Client: The target is a DNA primase/polymerase bifunctional N-terminal domain-containing protein, possibly just one domain of it: MRELDRWTAADGKRPIAPTGSPASTTKPETWTTHDAVQDGPHGVMLGGGLACIDLDHCISRRGKVADWAIEIIRAVPGAVVERSVSRRGLHIFGLLPEGPGRRRGCVEIYSRARFIRTTEDIYRMGGLVDLAPAVRVAAALQREGRIPER

The starting nanobody, numbered sequentially along its chain, is: DVQLVESGGGLVQAGGSLRLSCAASGFDFKDSDMYWGRQAPGKGREWVSGIGYNAANTAYASSVKGRFTISRDNAKNTLYLQMNNLKPEDTALYYCVKMELRDDDDESGGRSRSYWGQGTQVTVSS

Co-folded model of the target and the binder:
């Protein structure tokens, strides 16, 4: 993931191009390398196979990860998982075909034209693998009423 | 208690191969995701590869992809790393790693969520 040229600095959750202007989620000329932004707040632009499953509000105040989130994470054992900036959610990074964003309550799935603030706060080490199994588990959990609404 | 014992390291020339093994005990190996990490001299710990409990999902750091192959034998409670086309920058202490996904119910927030073995040294000469 770090070797990609899909990185920008961040002002909160807003991507900032090397010129200091807002970066575009669709214009690669506004993006840069991880090395160029690693010393401050930064994030990654989704697309080109890079996807993120956002598990919102899955971590309790005591640090316990909800069972529904664990089931999704266990579906893709080789995928890297980071804690979000708020430390109340998790990001699963991996591979999906480009498509529109999908929302299943507290689970959001993005695979294009989206900036994700990264933290390097690793919950589970891993790389980029096919996330389709996790997408299928999320769909099943929603049908069972097991994913909280936002 | 979780025990992870790595073996198979050594000195090899660039372009050579090694196979690392990790004997695991003290936990349900067949239900655990397993990982290899490494630490080069003067550097921090680095993730190398991971494999799911069912061996269906594997992942690699970009620096080793295409050269290293992770595998597991659940009947023998053993994790493997086949390392081909070794380079001097692969020189490191290699660790078998188990990551815990579930929280303790107590005040364990400051405890490590990962278990690392003692490591096996791999040295690649040019």
């Amino acid at each position: 993931m770090r070797e990609l040229d899909r990185w920008t600095a961040a002002d909160g959750k807003r991507p900032i191009a090397p010129t200091g202007s807002p970066a575009s989620t669709t214009k690669p000329e506004t993006w840069t390398t991880h090395d160029a932004v690693q010393d401050g707040p930064h994030g990654v632009m989704l697309g080109g196979g890079l996807a993120c499953i956002d598990l919102d509000h899955c971590i309790s105040r005591r640090g316990k990860v909800a069972d529904w989130a664990i089931e999704i994470i266990r579906a893709v054992p080789g995928a890297v998982v980071e804690r979000s900036v708020s430390r109340r959610g998790l990001h699963i990074f991996g591979l999906l075909p480009e498509g529109p964003g999908r929302r299943r309550g507290c689970v959001e799935i993005y695979s294009r034209a989206r900036f994700i603030r990264t933290t390097e706060d690793i919950y589970r080490m891993g790389g980029l693998v096919d996330l389709a199994p996790a997408v299928r588990v999320a769909a099943a959990l929603q049908r069972e009423g097991r994913i909280p609404e936002r | 208690d979780v025990q992870l014992v790595e073996s198979g390291g050594g000195l090899v020339q660039a372009g050579g191969s090694l196979r690392l093994s990790c004997a695991a005990s003290g936990f349900d190996f067949k239900d655990s995701d397993m990982y290899w990490g490494r630490q080069a001299p003067g550097k921090g710990r680095e993730w190398v590869s991971g494999i799911g409990y069912n061996a269906a999902n594997t992942a690699y750091a970009s620096s080793v992809k295409g050269r290293f192959t992770i595998s597991r034998d659940n009947a023998k409670n053993t994790l493997y790393l086949q390392m081909n086309n070794l380079k001097p920058e692969d020189t490191a202490l290699y660790y078998c790693v188990k990551m815990e996904l579930r929280d303790d119910d107590d005040e364990s927030g400051g405890r490590s969520r990962s278990y690392w073995g003692q490591g096996t040294q791999v040295t690649v000469s040019s």

Consultant: All the structures and binding outcomes here are computational estimates, and none has been measured.

Client: What do p.Asp31Asn and p.Leu101Phe do to the nanobody?

Consultant: Predicted affinity decreases sharply, and no reliable complex emerges. In the starting design, the backbone of CDR1 Asp31 hydrogen-bonds to target Arg74, while CDR3 Leu101 lies against target Arg74, Tyr123 and Arg124. A rigid ring may not fit there, though the lost charge could also matter.

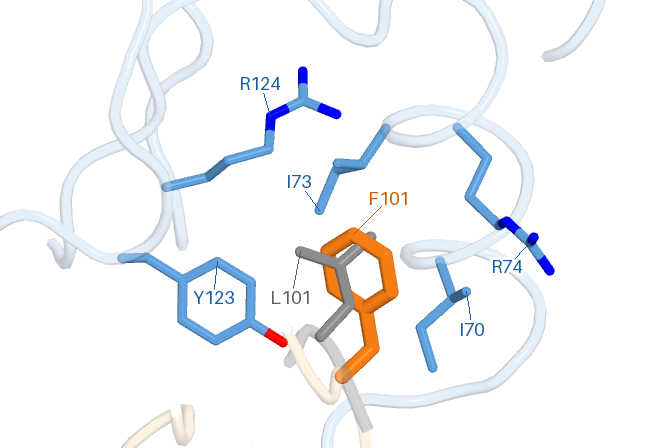
The p.Leu101Phe site by target Arg74, Tyr123 and Arg124, with the old side chain gray, the new one orange and target residues blue. Here and below, any dashes link polar atoms that lie close in one sampled model; the discussion ignores those that don't recur across predictions.

Client: What about p.Asp33Trp, p.Gly52Leu, p.Tyr53Trp and p.Val97Phe?

Consultant: This variant is predicted to bind far worse, with no dependable pose. In the incumbent, still the starting design, Asp33 forms a salt bridge with target Arg124, and CDR2 Tyr53 rests on target Arg74 and Pro77. Tryptophan cannot supply that salt bridge, and enlarging all four residues may crowd the interface.

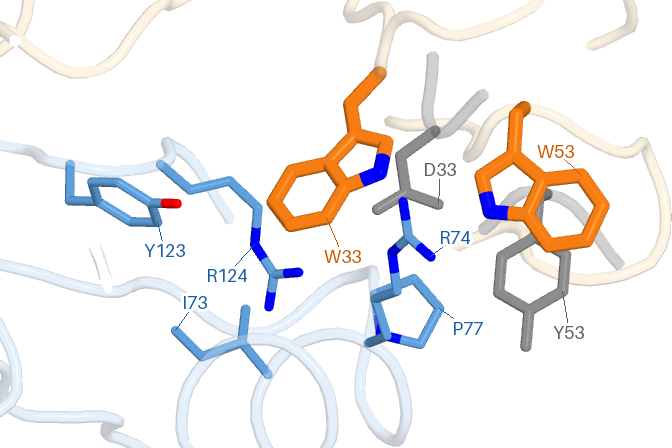
Substitutions p.Asp33Trp and p.Tyr53Trp near target Arg74, Pro77 and Arg124.

Client: And p.Asp33Gln, p.Ala59Gln, p.Asp103Tyr and p.Asp106Phe?

Consultant: Predicted affinity again decreases steeply, and the placement is uncertain. Binder Asp33 loses its charge, and Ala59, which sits against target Gly78, grows. CDR3 Asp103 and Asp106 only graze the target's Arg62 to Lys64 loop, but removing acids near basic residues may add to the cost.

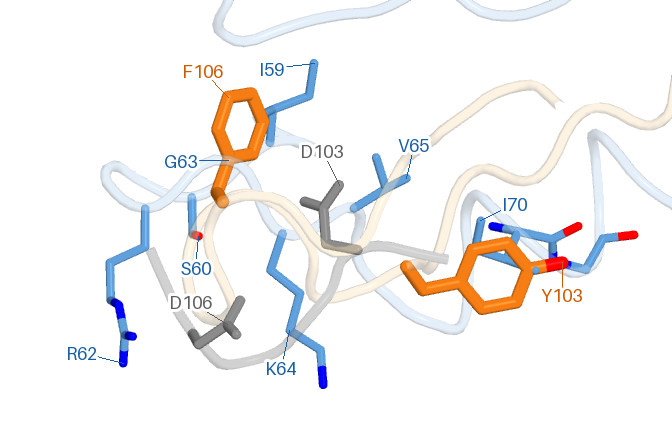
Substitutions p.Asp106Phe and p.Asp103Tyr, overlaid on the earlier pose near target Arg62, Gly63 and Lys64.

Client: How does the trial of p.Asn57Tyr, p.Arg102Pro, p.Asp105Val and p.Asp106Ser go?

Consultant: It is predicted to bind better and becomes the incumbent. The pose shifts. In CDR2, Asn57 lay against target Pro77, whereas the broader Tyr57 also covers Ala75 and Pro133. In CDR3, positions 102 and 105 had no stable contacts. Now Pro102 rests on target Tyr123 and hydrogen-bonds to it through the backbone. Val105 nestles among target Ile59, Gly63, Arg83 and Tyr123, pairing backbones with Gly63.

Binder Ser106 makes no lasting contact, and Tyr35 gives up its hydrogen bond to target Pro77. The added nonpolar packing plausibly explains the gain, but no single substitution can take the credit.

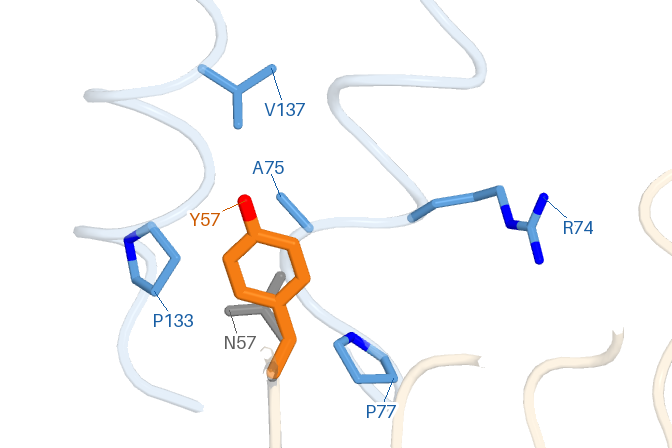
The p.Asn57Tyr site near target Ala75, Pro77 and Pro133, with the old binder overlaid on the new pose.

Client: What follows from p.Gly52Asp, p.Ala59Leu, p.Asp103Tyr and p.Ser106Pro?

Consultant: The variant is predicted to bind much worse and has no convincing pose. The incumbent's Gly52 and Ala59 lie near target Pro77, where larger residues may lack room. Tyr103 also forfeits the salt bridge Asp103 now makes with target Lys64, and Pro106 could distort CDR3.

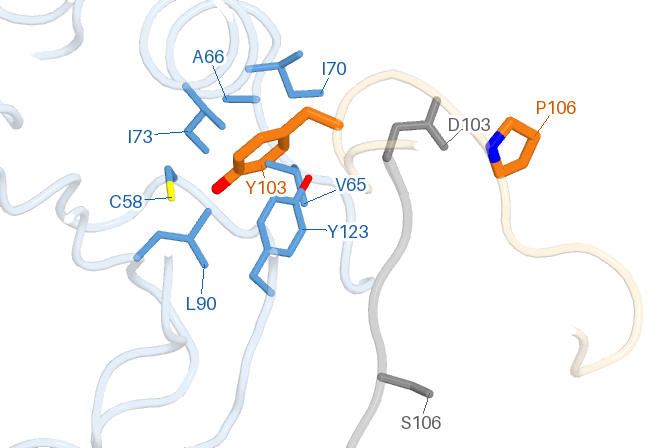
Substitutions p.Asp103Tyr and p.Ser106Pro, overlaid on the earlier pose near target Val65, Ile70 and Tyr123.

Client: What does p.Met99Glu do alone?

Consultant: Predicted affinity increases, and the substitution is kept. In this pose, CDR3 Met99 only brushes target Arg124 and Met125. Glu99 lies along Arg124 and forms a salt bridge with it. That charge pairing is the likely benefit, even though binder Tyr57 loses contact with target Pro133.

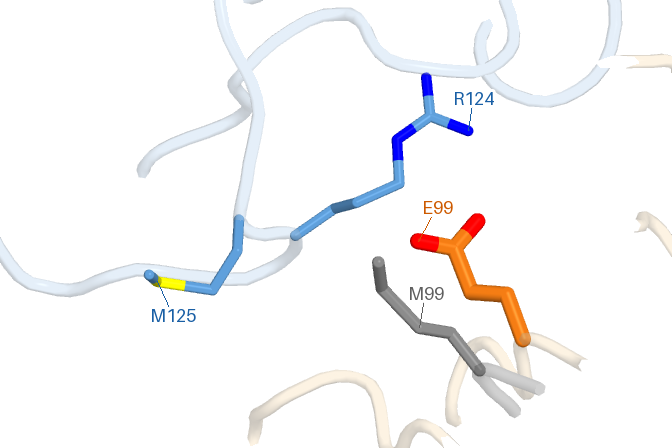
The p.Met99Glu site beside target Arg124 and Met125.

Client: And p.Thr58Ser, in CDR2?

Consultant: That is predicted to bind worse. Threonine and serine both just skim target Pro77, and binder Tyr57 even regains target Pro133, so the contacts do not explain the decrease.

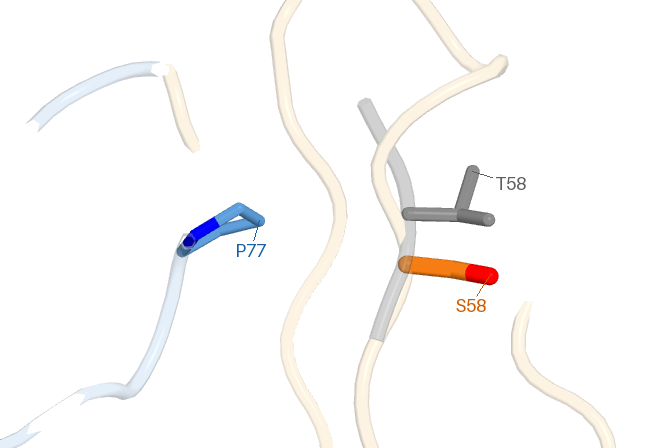
The p.Thr58Ser site near target Pro77.

Client: How do p.Gly52Phe, p.Asp104Tyr, p.Gly110Met and p.Arg111Tyr fare?

Consultant: Predicted affinity decreases greatly. The pose moves, and marginal contacts become closer ones: binder Phe52 on target Pro77, Tyr104 on target Arg62 to Lys64, and Met110 on target Ile122. However, position 111 leaves target Met125, and backbone hydrogen bonds from binder Asp31 to target Arg74 and from binder Ser112 to target Tyr123 disappear. The extra bulk seems to come at the expense of a precise fit.

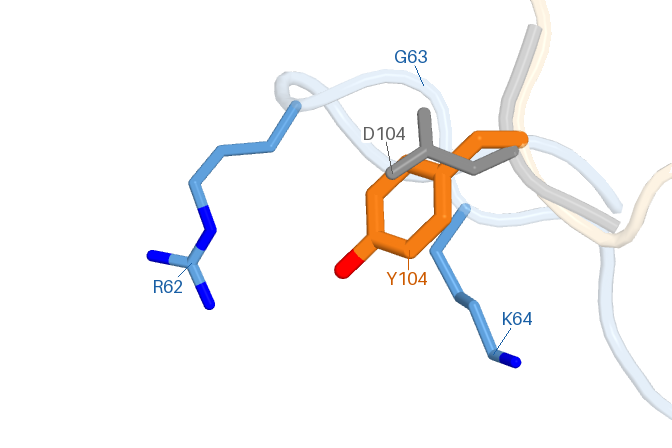
The p.Asp104Tyr site beside target Arg62, Gly63 and Lys64.

Client: What happens with p.Asp103Thr?

Consultant: Predicted affinity is essentially unchanged, and the incumbent stays. Thr103 loses the salt bridge to target Lys64 but keeps the backbone hydrogen bond with target Val65. The charge therefore looks dispensable, so its removal is a weak explanation for the earlier variants carrying Tyr103.

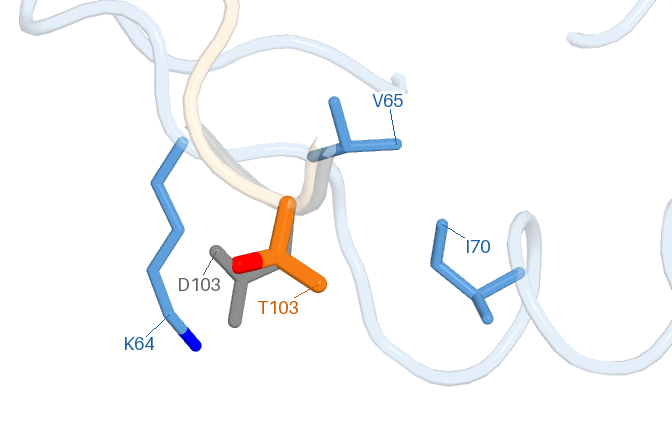
The p.Asp103Thr site near target Lys64, Val65 and Ile70.

Client: What of p.Thr58Ile, p.Pro102Arg, p.Asp103Ser and p.Val105Leu?

Consultant: Together they are predicted to bind worse. The backbone hydrogen bonds at binder positions 102, 103 and 105 survive, but Arg102 lacks proline's packing against target Tyr123. Leu105 touches target Val65 and Tyr123 while losing valine's contacts with Ile59 and Arg83, so it may fit less snugly. Binder Ile58 makes no stable contact, and Ser103 drops the salt bridge.

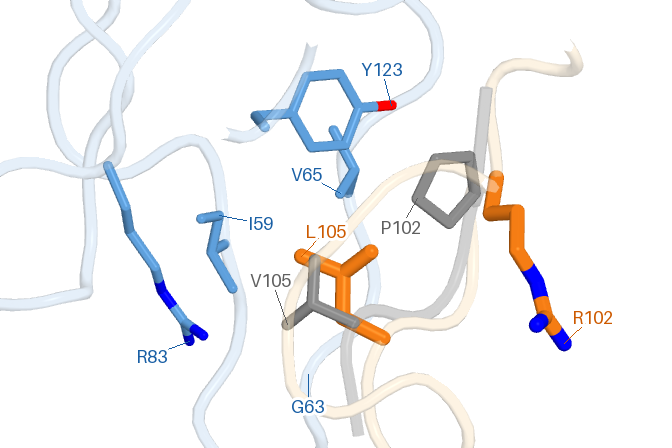
Substitutions p.Val105Leu and p.Pro102Arg near target Ile59, Val65, Arg83 and Tyr123.

Client: And the trial with p.Glu99Ile, p.Asp103Gly, p.Val105Asp and p.Ser112Ala?

Consultant: There is a large decrease in predicted affinity. Binder Ile99 still touches target Arg124 but cannot form the salt bridge. Asp105 leaves the partly nonpolar site that valine filled, plausibly because burying a charge is costly. Gly103 and Ala112 barely reach the target, and Pro102 loses its hydrogen bond to target Tyr123. Much of CDR3 loosens at once.

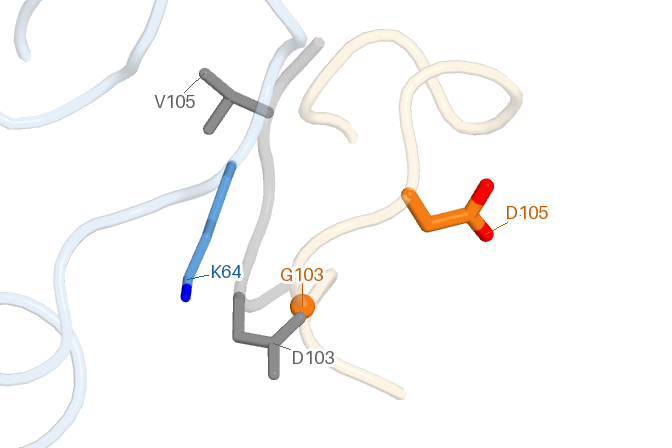
Substitutions p.Val105Asp and p.Asp103Gly with target Lys64, the old binder overlaid on the new pose.

Client: What do p.Leu101Gly and p.Asp103Asn give?

Consultant: The pair is predicted to bind far worse, with no trustworthy pose. Glycine removes the side chain that lay against target Arg74, Tyr123 and Arg124, and makes CDR3 more flexible. Since binder position 103 tolerates neutral threonine, losing Leu101 is the likelier cause, although this trial does not isolate it.

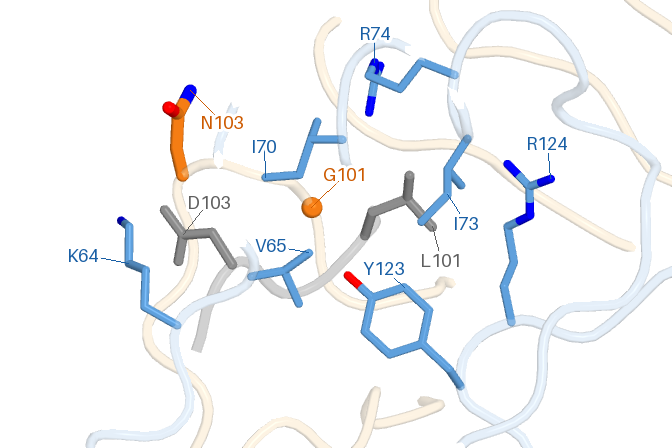
Substitutions p.Leu101Gly and p.Asp103Asn near target Lys64, Arg74, Tyr123 and Arg124.

Client: How about p.Pro102Asn by itself?

Consultant: Predicted affinity decreases markedly. Asn102 keeps the backbone hydrogen bond to target Tyr123 but no longer packs against it. Farther away, target Arg74 loses both its contact with binder Tyr53 and the salt bridge it has with Asp33 in the incumbent. The hydrogen bond alone is apparently not enough.

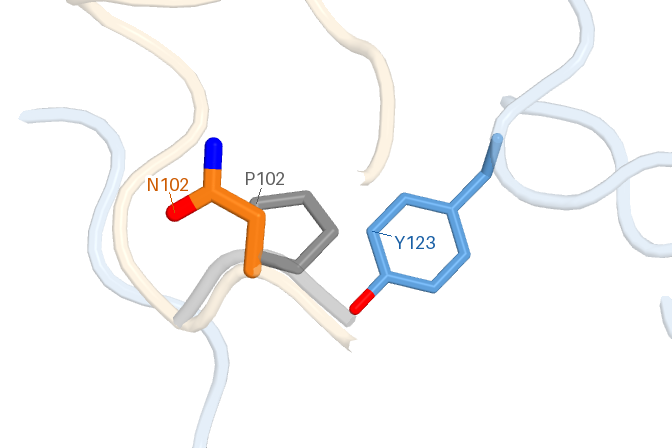
The p.Pro102Asn site beside target Tyr123.

Client: What about p.Asp33Asn, p.Gly50Asn, p.Val105Ser and p.Ser106Trp?

Consultant: This set is predicted to bind much worse, and no credible complex forms. Binder Asn33 lacks the charge to pair with target Arg74, and Ser105 is smaller and more polar than the valine against target Ile59 and Tyr123. Positions 50 and 106, both in only glancing contact before, gain bulk. Any of these could contribute.

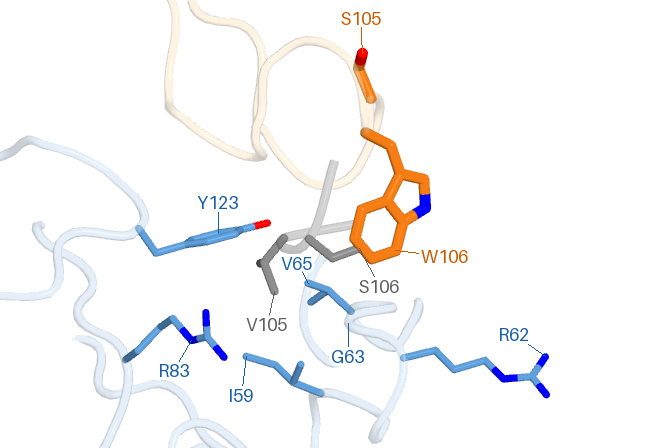
Substitutions p.Val105Ser and p.Ser106Trp, overlaid on the earlier pose near target Ile59, Arg62, Gly63 and Tyr123.

Client: And p.Pro102Ile alone?

Consultant: Predicted affinity decreases drastically, leaving no well-defined pose. Isoleucine is nonpolar, yet it cannot stand in for proline against target Tyr123. Taken with the asparagine and arginine variants, this suggests that proline's ring matters, through its shape or its restraint of the CDR3 backbone.

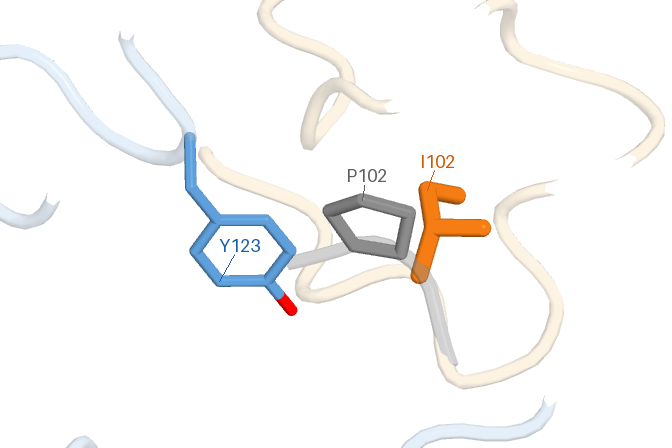
The p.Pro102Ile site beside target Tyr123.

Client: What comes of p.Gly52Ala and p.Ser112Ala?

Consultant: The pair is predicted to bind better and becomes the incumbent. Like the glycine, Ala52 only grazes target Arg74 and Pro77. Ala112 retains serine's backbone hydrogen bond with target Tyr123 and its packing on Arg124. Elsewhere, binder Asp33 gains packing against target Arg74, and Tyr57 recovers target Pro133. The alanines may steady the loops, but their own contacts do not explain the gain, and neither is tested alone.

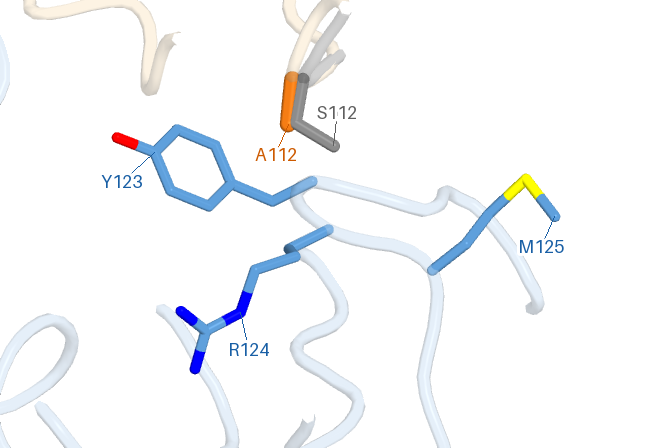
The p.Ser112Ala site near target Tyr123, Arg124 and Met125.

Client: How do p.Ser32Tyr, p.Tyr57Trp, p.Leu101Lys and p.Arg111Lys turn out?

Consultant: They are predicted to bind far worse, without a reliable placement. Lys101 puts a positive charge where leucine meets target Ile73, Tyr123 and Arg124, which probably suits neither the nonpolar surface nor the arginine. Trp57 may also be too large for tyrosine's place on target Ala75, Pro77, Pro133 and Val137. Binder positions 32 and 111 had only slight contacts.

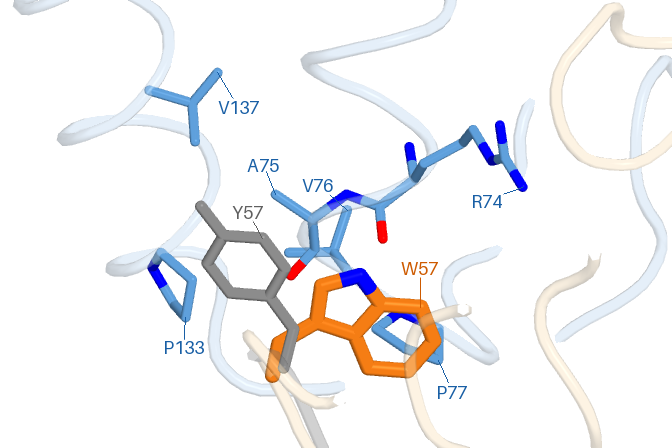
The p.Tyr57Trp site, overlaid on the earlier pose near target Ala75, Pro77, Pro133 and Val137.

Client: Which design is best overall?

Consultant: The one carrying p.Gly52Ala, p.Asn57Tyr, p.Met99Glu, p.Arg102Pro, p.Asp105Val, p.Asp106Ser and p.Ser112Ala. It is predicted to bind far better than the starting nanobody, with a confidently modelled interface. Its sequence is: DVQLVESGGGLVQAGGSLRLSCAASGFDFKDSDMYWGRQAPGKGREWVSGIAYNAAYTAYASSVKGRFTISRDNAKNTLYLQMNNLKPEDTALYYCVKEELPDDVSESGGRARSYWGQGTQVTVSS

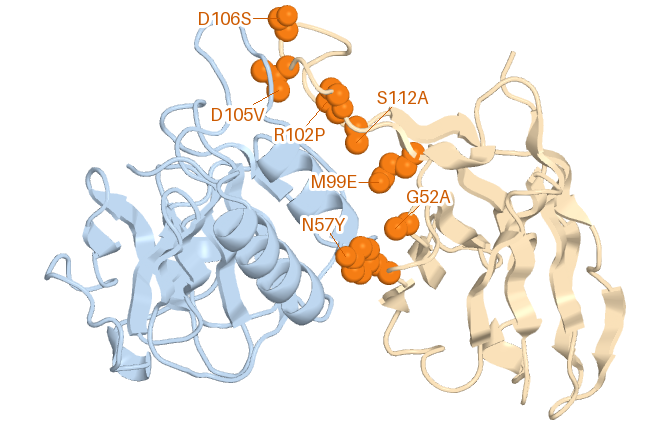
The whole final complex, with the target pale blue, the binder pale orange and side chains that differ from the start as orange spheres.

Client: What does this target want from a binder?

Consultant: The predictions favor a CDR3 fitted closely around target Tyr123, with leucine at 101, proline at 102 and a compact nonpolar valine at 105. Backbone hydrogen bonds from binder positions 102, 103, 105 and 112 hold that loop against the target. They also favor acids facing the target's arginines: Glu99 for Arg124 and Asp33 for Arg74, which binder Asp31 and Tyr53 also contact. Binder Tyr57 covers the nonpolar patch around target Pro77, while Trp47 and Ala59 meet target Val129.

The clearest single-substitution evidence supports Glu99, Pro102 and Thr58, and shows that position 103 can do without its charge. Variants with several substitutions suggest, less firmly, keeping positions 52 and 59 small and avoiding polar or charged residues at 101 and 105. Bulk that displaces the backbone hydrogen bonds also looks best avoided, even when it adds contacts.